User: What is the target here, and what does the starting binder look like?

Reply: The target is a cupin domain-containing protein from Alphaproteobacteria, and the sequence may be just one domain of it. Cupins are known for their compact β-barrel fold. The binder is an antibody Fv, a heavy and a light variable domain. Every structure and binding outcome discussed here is computed, not measured in a laboratory.

User: These are the sequences.
Target: MVVASRSGAKLNMNIAALKEKLAADGFREIDVLEWEADRFNETHSHPYTARAYILSGTLTVDCGTEATTCGKGDEFTLEPNIPHTERAGPEGVKFVFGIKR
Starting design, heavy then light: VH: DVQLQESGPSLVKPSQTLSLTCSVTGDSVTKNIWSWIRKFPGNRLEYMGYVDYAGYAYYNPSLKSRISITRDTSKNQYYLDLNSVTTEDTATYYCANLNFSYWGQGTLVTVSA VL: DIVLTQSPATLSVTPGNSVSLSCRASQSVGNYLHWYQQKSHESPRLLIKAASQRVSGIPSRFSGSGSGTDFTLSINSVETEDFGMYFCQQSKSVNPTFGGGTKLEIK

Modelled complex:
């Protein structure tokens, strides 16, 4: 199951605070990624849960049945073993992510 | 301008491990998903697997447990190890990103006694 | 695995004429079908992505069409630099597969 979450309130965009939130939620290997405009990652999957907080730009995740676009302040969670594609928007995307095994 | 360069031996003996390096410039090995593909004599292409931005590796089931794809973030490189090779593993080996918009030049590896 | 069948295996053409290359998938790949050119001693070069989207820098004489299981690469007015191998590749599944290729050669 792919879960994209939009809180009604904007998240604090402080990278350190977002990393602490991920760690408190049990996520590890936390890092910041920045992808250029229109980067497209073809279909892939992984056995870990991925969670990301979008700092700028947009990221679209397509799981075949549904595509979800997340922008600044949004949280995205992807459950294990779901085949999906990823696309950065026309301004790229920057996000903090972590994985949970 | 992402550039990929394969390196490694051009000749490997049967039963040995084929080990190749892909050097990445213009992008970080931790910030993309990186693949190995091979092309056999007769022009058949086979996808071998990838390593993702969290270090997880996916392998083509046809290669079973013979394959390992790893990375070294400090050198900005990723690697292919293919164990227990036979002459049927003779091919040109390519590194590429996941959507195959960037390819290395390829390196021919011959497996023979 | 999704099998891609390319036809014909070899296509002989006089420069200036137009050709179409076929790729058929064993099951629907939607528009997740891509076309590559590979000349002797070179790496593959992406021409068409997502069935019909020409990549920046690719001449307009190349075009792609189709969806689902049947796809066509068209080359209008073939030029001498176009001779070589052409491959289709699907990215619908986690394990991408390639067609067997069509060799485009001078008649």
């Amino acid at each position: 199951m792919v879960v994209a979450s939009r809180s009604g309130a904007k998240l604090n965009m402080n990278i350190a605070a977002l990393k602490e939130k991920l760690a408190a939620d049990g996520f590890r290997e936390i890092d910041v990624l920045e992808w250029e405009a229109d980067r497209f990652n073809e279909t892939h999957s992984h056995p870990y849960t991925a969670r990301a907080y979008i700092l700028s730009g947009t990221l679209t995740v397509d799981c075949g049945t549904e595509a979800t676009t997340c922008g600044k302040g949004d949280e995205f969670t992807l459950e294990p073993n779901i085949p999906h594609t990823e696309r950065a928007g026309p301004e790229g995307v920057k996000f903090v992510f972590g994985i949970k095994r | 301008d992402v550039q990929l360069q394969e390196s490694g031996p051009s000749l490997v003996k049967p039963s040995q491990t084929l080990s190749l390096t892909c050097s990445v410039t213009g992008d970080s090995v931790t910030k993309n998903i990186w693949s190995w593909i091979r092309k056999f004599p007769g022009n058949r292409l086979e996808y071998m697997g990838y390593v993702d931005y969290a270090g997880y590796a996916y392998y083509n089931p046809s290669l079973k447990s013979r394959i390992s794809i790893t990375r070294d973030t400090s050198k900005n490189q990723y690697y292919l190890d293919l164990n227990s090779v036979t002459t049927e593993d003779t091919a040109t080996y390519y590194c590429a990103n996941l959507n195959f918009s960037y390819w290395g030049q390829g390196t021919l590896v011959t497996v023979s006694a | 695995d999704i099998v891609l069948t390319q036809s014909p295996a070899t296509l002989s053409v006089t420069p200036g004429n137009s050709v179409s290359l076929s790729c058929r998938a064993s099951q629907s790949v939607g528009n997740y079908l891509h076309w590559y050119q590979q000349k002797s001693h070179e790496s593959p070069r992406l021409l068409i992505k997502a069935a019909s989207q020409r990549v920046s820098g690719i001449p307009s004489r190349f075009s792609g069409s189709g969806s689902g299981t049947d796809f066509t690469l068209s080359i209008n007015s073939v030029e001498t630099e176009d001779f070589g191998m052409y491959f289709c590749q699907q990215s619908k599944s986690v394990n991408p597969t390639f067609g067997g290729g069509t060799k485009l050669e001078i008649k």
Where does the binder sit?

Reply: On strands carrying L33, W35, R39, F40, N41 and I99, and on neighbouring loops with E42, T43, H44, S45, P47 and Y48. It is a mixed surface: greasy and aromatic patches beside charged E42 and R39. Heavy CDR-H1 lies near L33 and R39, CDR-H2 near Y48, and CDR-H3 near N41 and E42, while the light chain covers E42 to H44. Binder residues are called heavy or light below; the others belong to the target. Numbering is sequential along each chain.

User: Trial 1 joins three light-chain mutations: Y32L/S93Y/V94I, the first in CDR-L1 and the others in CDR-L3. How does it compare with the starting template?

Reply: It is predicted to impair binding, so the template stays. Light Y32 lightly contacted F40, E42, D62 and T85, and L32 keeps none of that. Light Y93 still only grazes T43, as S93 did. Light I94 keeps H44 but trades P83 for S45. Losing the tyrosine's contacts may contribute, but the three mutations can't be separated.

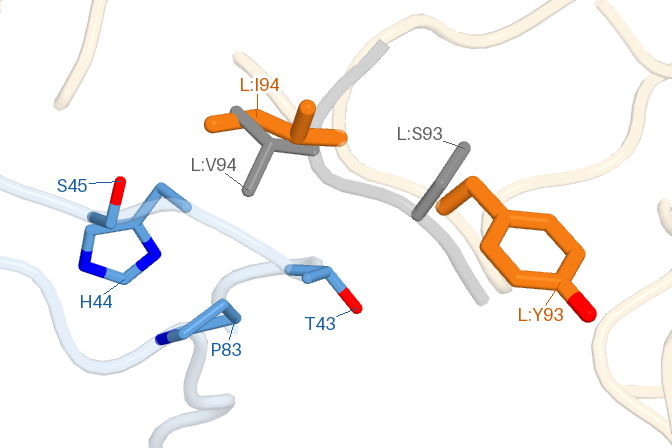
Light V94I and S93Y near T43, H44, S45 and P83, with old side chains gray, new ones orange and target residues blue. These views use one predicted model apiece and draw its polar contacts as dashes; the text counts only contacts that most of the models share.

User: Trial 2 makes one mutation in CDR-H2, heavy A54V. Does the extra bulk matter?

Reply: Yes: it is expected to enhance affinity, and heavy V54 joins the template. A54 rested against Y48 and I99; V54 touches both and reaches F97 too. A larger greasy side chain probably suits this aromatic and aliphatic patch. The gain comes even though the model loses heavy D27's salt bridge with R39 and two CDR-H1 contacts, with W35 and N41.

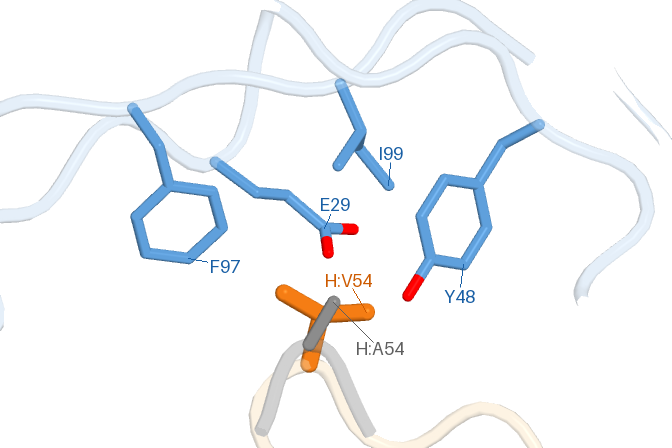
Heavy A54V beside E29, Y48, F97 and I99.

User: Trial 3 combines heavy N32E in CDR-H1 with heavy Y56R in CDR-H2. Both add charge. What happens?

Reply: The pair is expected to be a much weaker binder, and the template is kept. Heavy E32 does form a salt bridge with R39, where N32 had merely lain against it. Heavy R56 finds a salt bridge with E29, but gives up H46 and P47 and sits near R101, another positive charge. That repulsion may be part of the cost, though the trial cannot say which mutation does the harm.

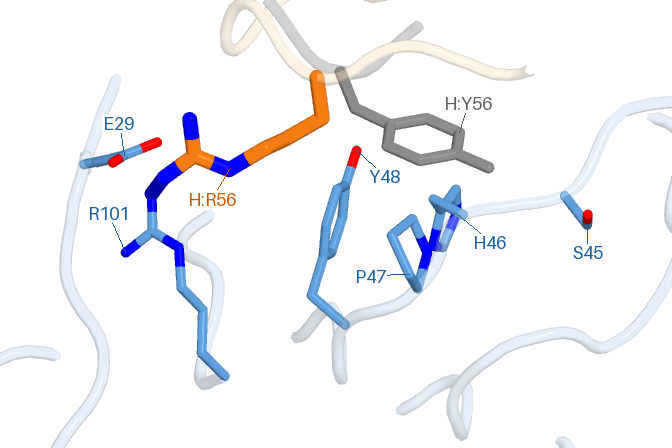
Heavy Y56R among E29, S45, H46, P47, Y48 and R101.

User: Trial 4 is heavy K31R in CDR-H1, one positive side chain for another. Any difference?

Reply: Essentially none is predicted, so the template is unchanged. Heavy K31 made a salt bridge with D31 and a side-chain hydrogen bond to the backbone of V32. R31 drops both and bonds instead to the backbone of E34, while still lying against L33. Its own backbone keeps its bond to R39 and adds one to W35. The exchanged contacts plausibly balance out, with the positive charge preserved.

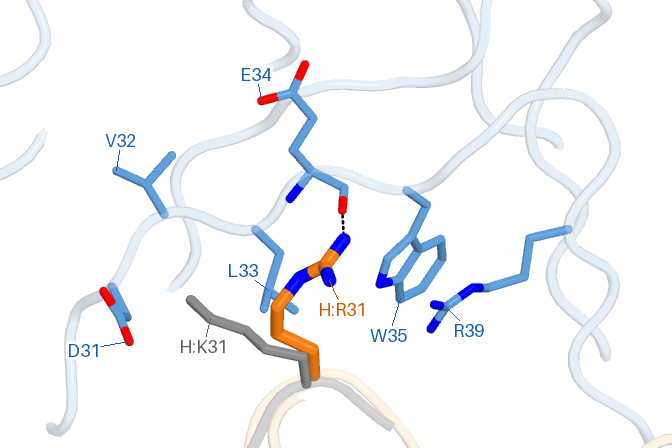
Heavy K31R with D31, V32, L33, E34, W35 and R39.

User: Trial 5 is heavy Y53L in CDR-H2. Does the site miss the aromatic ring?

Reply: Not noticeably: the mutation comes out level with the template by the score and is not carried forward. Heavy Y53 leaned on L33 and W35, whereas L53 keeps only L33. Leucine is still greasy, which may be enough beside another leucine. Heavy K31 also gains a backbone hydrogen bond to W35.

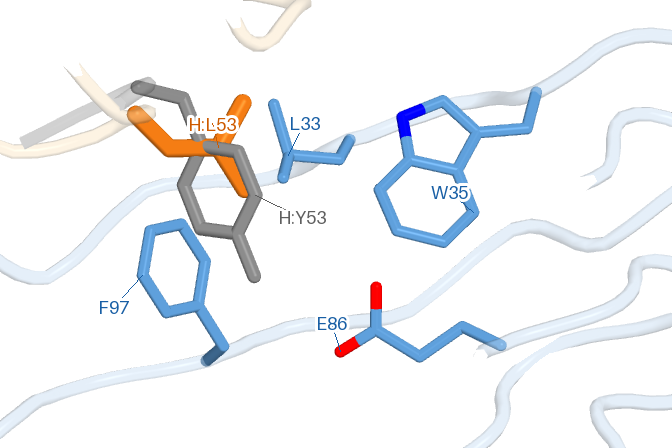
Heavy Y53L near L33, W35, E86 and F97.

User: Trial 6 is heavy D52N, also in CDR-H2. It removes a negative charge. Is that costly?

Reply: Binding is predicted to stay about the same, and D52 remains in the template. The aspartate hydrogen-bonds to Y48, and so does the asparagine. The likely reading is that this position needs a polar partner for Y48 more than it needs a charge.

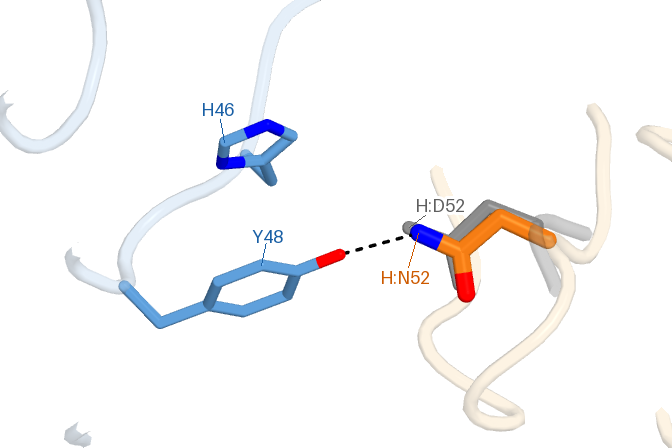
Heavy D52N facing H46 and Y48.

User: Trial 7 pairs heavy Y56F in CDR-H2 with light S93N in CDR-L3. Better or worse?

Reply: Neither; the pair is expected to match the template, which carries on as before. Heavy F56 touches H46, P47 and Y48 just as Y56 did, so the tyrosine's hydroxyl seems to add little there. Light N93, like S93, makes only slight contact with T43.

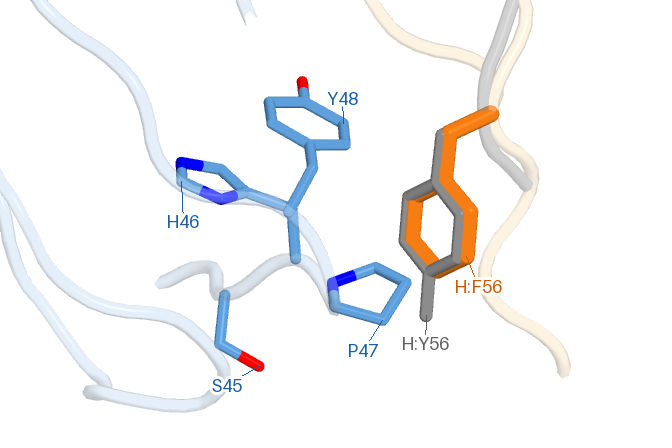
Heavy Y56F against S45, H46, P47 and Y48.

User: Trial 8 returns to two mutations already seen alone and adds a third: heavy K31R/Y50N/Y53L. Does the set behave differently?

Reply: It does: the triple mutant is expected to be a stronger binder and becomes the template. The contacts don't explain why. R31 keeps only its backbone bond to R39, L53 just brushes L33, and N50 loses Y50's contact with H44 and its hydrogen bond to the backbone of S45. The one listed gain is heavy N99's side chain bonding to the backbone of E42. Since K31R and Y53L were each neutral alone, the benefit comes from Y50N or from the combination, and no trial tells which.

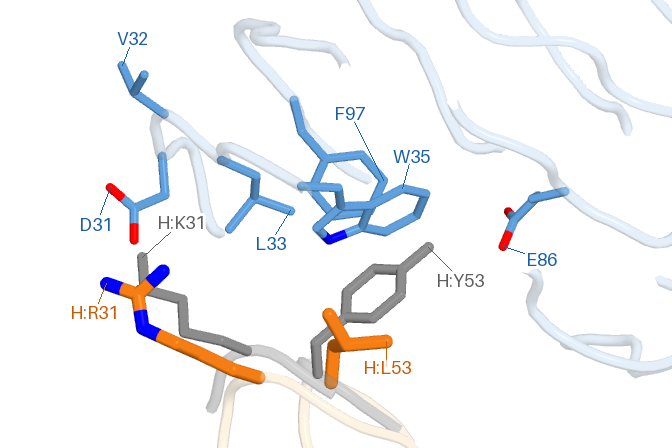
Heavy K31R and Y53L near D31, V32, L33, W35, E86 and F97.

User: Trial 9 changes heavy N32Y in CDR-H1 together with light S91N/K92Y in CDR-L3. How does that fare against the new template?

Reply: Badly: it is predicted to impair binding severely, and the template holds. The model finds no trustworthy placement for this variant, so no new contacts can be read. In the template, light S91 bonds to E42 and, through its backbone, to T43, while heavy N32 and light K92 make slight contacts with R39 and T43. Two bulky tyrosines may crowd the interface, but the blame can't be divided.

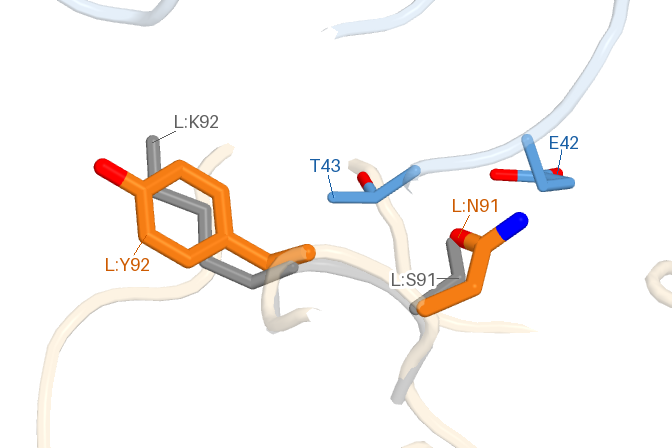
Light S91N and K92Y laid onto the earlier pose near E42 and T43.

User: Trial 10 is heavy N99W in CDR-H3 with light H34M in CDR-L1 and light S91H in CDR-L3. What is the verdict?

Reply: Far inferior by the score, so nothing is carried forward. Again the modelled complex has no reliable pose. All three template residues hydrogen-bond at or beside E42: heavy N99 to the backbone of F40 and E42, light H34 and S91 to E42 itself. Replacing a small polar residue with bulky tryptophan, and a histidine with nonpolar methionine, probably disturbs that polar cluster, though the shares are unknown.

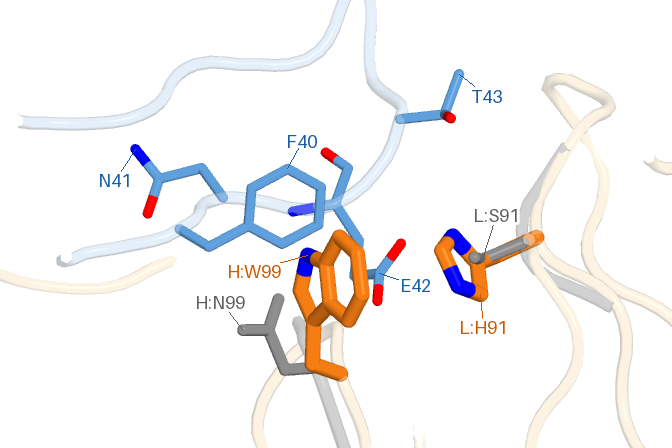
Heavy N99W and light S91H laid onto the earlier pose near F40, N41, E42 and T43.

User: Trial 11 is a single mutation, light V94L in CDR-L3. Surely a small change?

Reply: Small in chemistry, but it is expected to reduce affinity greatly, and V94 stays. The local contacts don't account for it: L94 keeps H44, S45 and P83 and even adds T43. Elsewhere, heavy N99 loses its bond to the backbone of E42, while heavy R31 gains a backbone bond to W35. Perhaps the longer side chain fits poorly, but that is a guess.

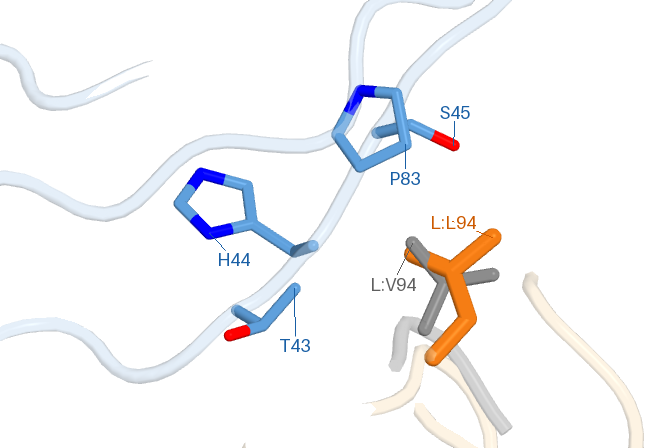
Light V94L among T43, H44, S45 and P83.

User: Trial 12 groups heavy Y56L in CDR-H2, heavy L98Y in CDR-H3 and light Y32R in CDR-L1. What results?

Reply: A much weaker binder is expected, and the template survives. Some new contacts look attractive: light R32 makes a salt bridge with E42 and a hydrogen bond to T43, and heavy Y98 bonds to the backbone of T43. Against that, Y98 gives up N41, L56 swaps P47 for R101, and heavy N99 no longer lies against E42. The added polar bonds evidently don't compensate in the prediction, and no single mutation can be blamed.

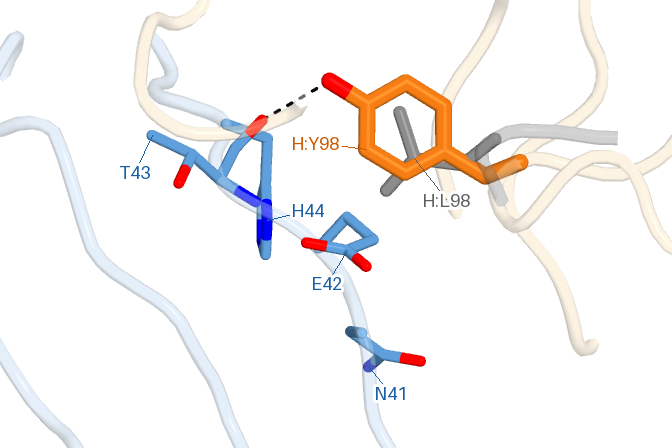
Heavy L98Y near N41, E42, T43 and H44.

User: Trial 13 is heavy N99R alone, in CDR-H3. It puts a positive charge near E42. Does it pay?

Reply: No, it is predicted to impair binding, and N99 remains. R99 does gain a salt bridge with E42, but loses N99's hydrogen bonds to the backbone of F40 and E42 and comes near positively charged R87. Heavy L98 also loses N41, and light H34 its bond to E42. The new charge pair probably costs more in neighbouring contacts than it returns.

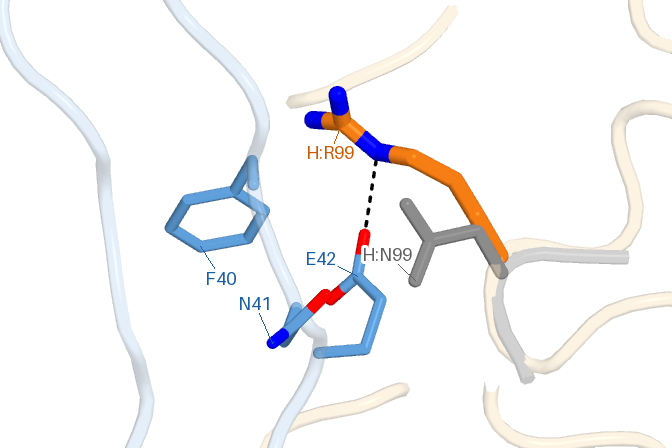
Heavy N99R facing F40, N41 and E42.

User: Trial 14 stays at that position with heavy N99P. How does proline do?

Reply: It is expected to be a far weaker binder, so asparagine is retained. P99 still touches E42, but its side chain cannot hydrogen-bond, and both backbone partners, F40 and E42, go unsatisfied by it. Heavy L98 also loses N41 and H44. The missing polar side chain is a likely cause.

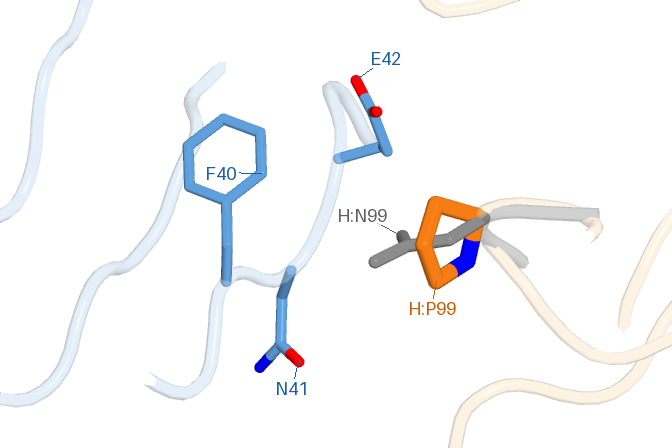
Heavy N99P beside F40, N41 and E42.

User: Trial 15 moves to CDR-L3 with light S91R/N95A. Where does it land?

Reply: Ahead: the pair is predicted to improve binding, and both mutations enter the template. R91 loses S91's side-chain hydrogen bond to E42, yet still lies against E42 and keeps the backbone bond to T43. Light H34 now rests against E42 as well. N95 had no lasting contact with the target, and neither does A95. A positive side chain beside negative E42 may help, but the two mutations were never tried apart.

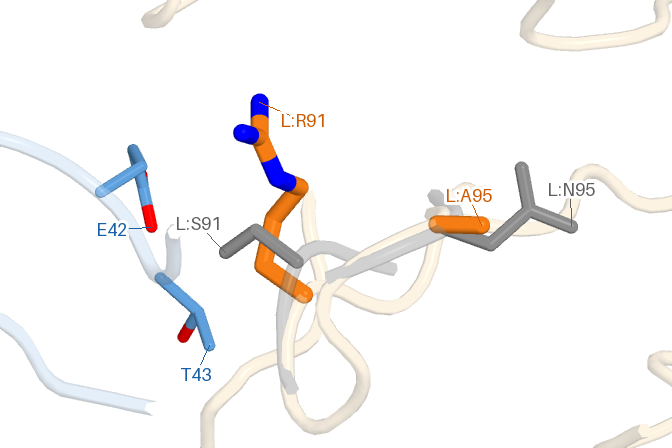
Light S91R and N95A near E42 and T43.

User: Trial 16 spreads out: heavy I33K in CDR-H1, heavy V54T in CDR-H2 and light R91Y in CDR-L3. Does the template tolerate it?

Reply: No; binding is predicted to be greatly impaired, and all three are dropped. The model cannot place this variant dependably. In the template, I33 rests against H44, V54 against Y48 and I99, and R91 against E42. The set puts a charge or a hydroxyl where greasy side chains sat, and removes the positive charge near E42. Any of these could hurt.

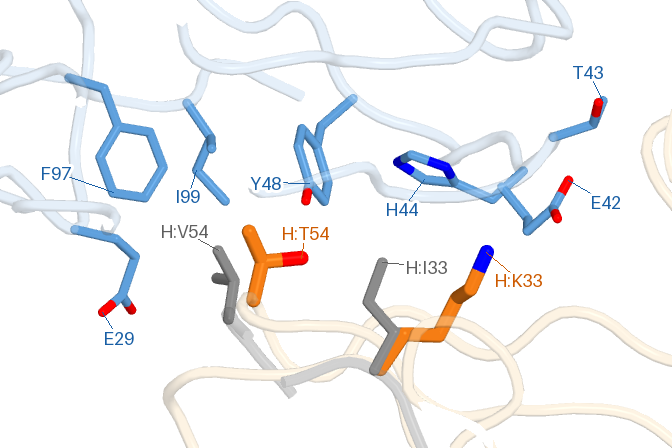
Heavy V54T and I33K laid onto the earlier pose near E29, E42, T43, H44, Y48, F97 and I99.

User: Trial 17 takes heavy Y56Q in CDR-H2 and light V94D in CDR-L3. Both turn more polar. What follows?

Reply: No real change is expected, and the template stands. Q56 keeps P47 and Y48, loses I99 and gains a hydrogen bond to R101. D94 keeps H44 and P83 and adds a hydrogen bond to S45. The new polar bonds plausibly offset what is lost, though opposing effects of the two mutations could also hide each other.

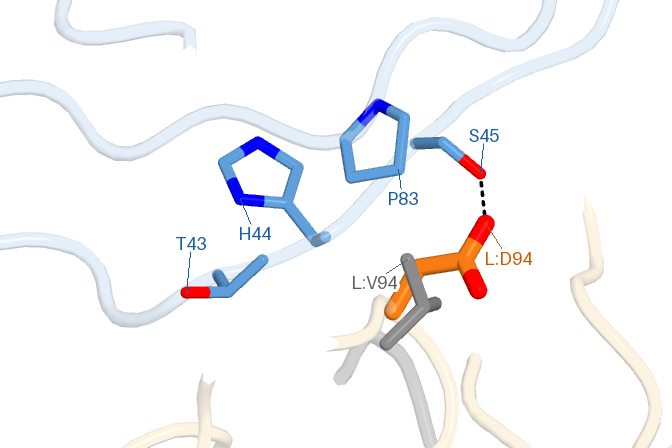
Light V94D with T43, H44, S45 and P83.

User: Trial 18 combines heavy V54S in CDR-H2 with light R91S in CDR-L3. Where does that leave things?

Reply: Far behind: the pair is expected to reduce affinity sharply, and the template is kept. S54 hydrogen-bonds to Y48 but no longer reaches I99. S91 regains its bond to E42, while light H34 loses its contact there. Less greasy surface at 54 and a lost positive charge at 91 are both plausible causes, not separable here.

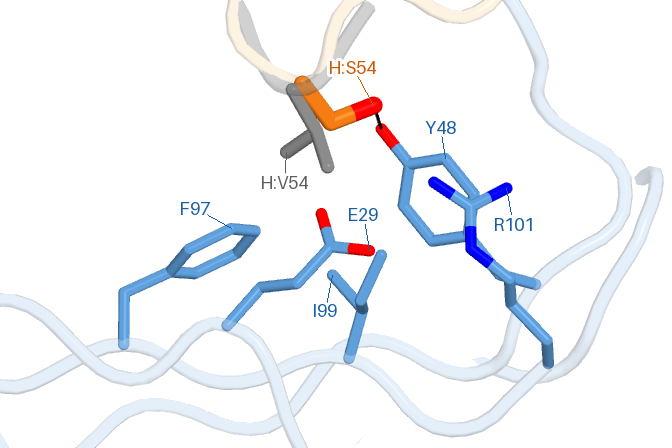
Heavy V54S near E29, Y48, F97, I99 and R101.

User: Which design is best overall, then?

Reply: The template from trial 15, which is predicted to bind far better than the starting design. It carries heavy K31R/Y50N/Y53L/A54V and light S91R/N95A. Its modelled interface is confident, but whether it truly binds is unknown.
Final design, heavy then light: VH: DVQLQESGPSLVKPSQTLSLTCSVTGDSVTRNIWSWIRKFPGNRLEYMGNVDLVGYAYYNPSLKSRISITRDTSKNQYYLDLNSVTTEDTATYYCANLNFSYWGQGTLVTVSA VL: DIVLTQSPATLSVTPGNSVSLSCRASQSVGNYLHWYQQKSHESPRLLIKAASQRVSGIPSRFSGSGSGTDFTLSINSVETEDFGMYFCQQRKSVAPTFGGGTKLEIK

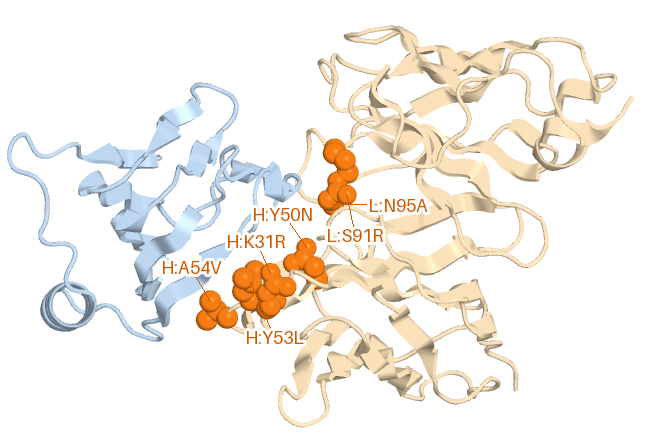
The whole final complex, target pale blue and binder pale orange, with side chains that differ from the start as orange spheres.

User: What does this target want from a binder?

Reply: The predictions favor a greasy contact on one side and a polar cluster on the other.

At heavy 54, facing Y48 and I99, they favor a compact greasy side chain: valine beats alanine, and the sets containing threonine or serine fall far behind. Next to it, heavy 52 should offer Y48 a hydrogen bond, from aspartate or asparagine alike. Heavy 56 is forgiving: phenylalanine and glutamine hold level in their pairs, while the sets with arginine or leucine do badly.

Around E42, the clearest lesson is heavy N99. Its small polar side chain bonds to the backbone of F40 and E42; arginine and proline each fail alone, and tryptophan fails within a set. Keep heavy L98 against N41, E42 and H44, and light H34 near E42, though their replacements were tried only in company. Light R91 looks favorable beside E42, with the same reservation.

Light 94 should stay valine: leucine alone is costly, the set with isoleucine is worse, and aspartate merely holds level in its pair. At heavy 31 and 53, arginine and leucine are neutral alone, and the gain that came with Y50N remains unassigned.

What to avoid is bulk or lost polarity at heavy 99, and trusting a new salt bridge by itself: those with R39, E29 and E42 all appeared in variants predicted to bind worse.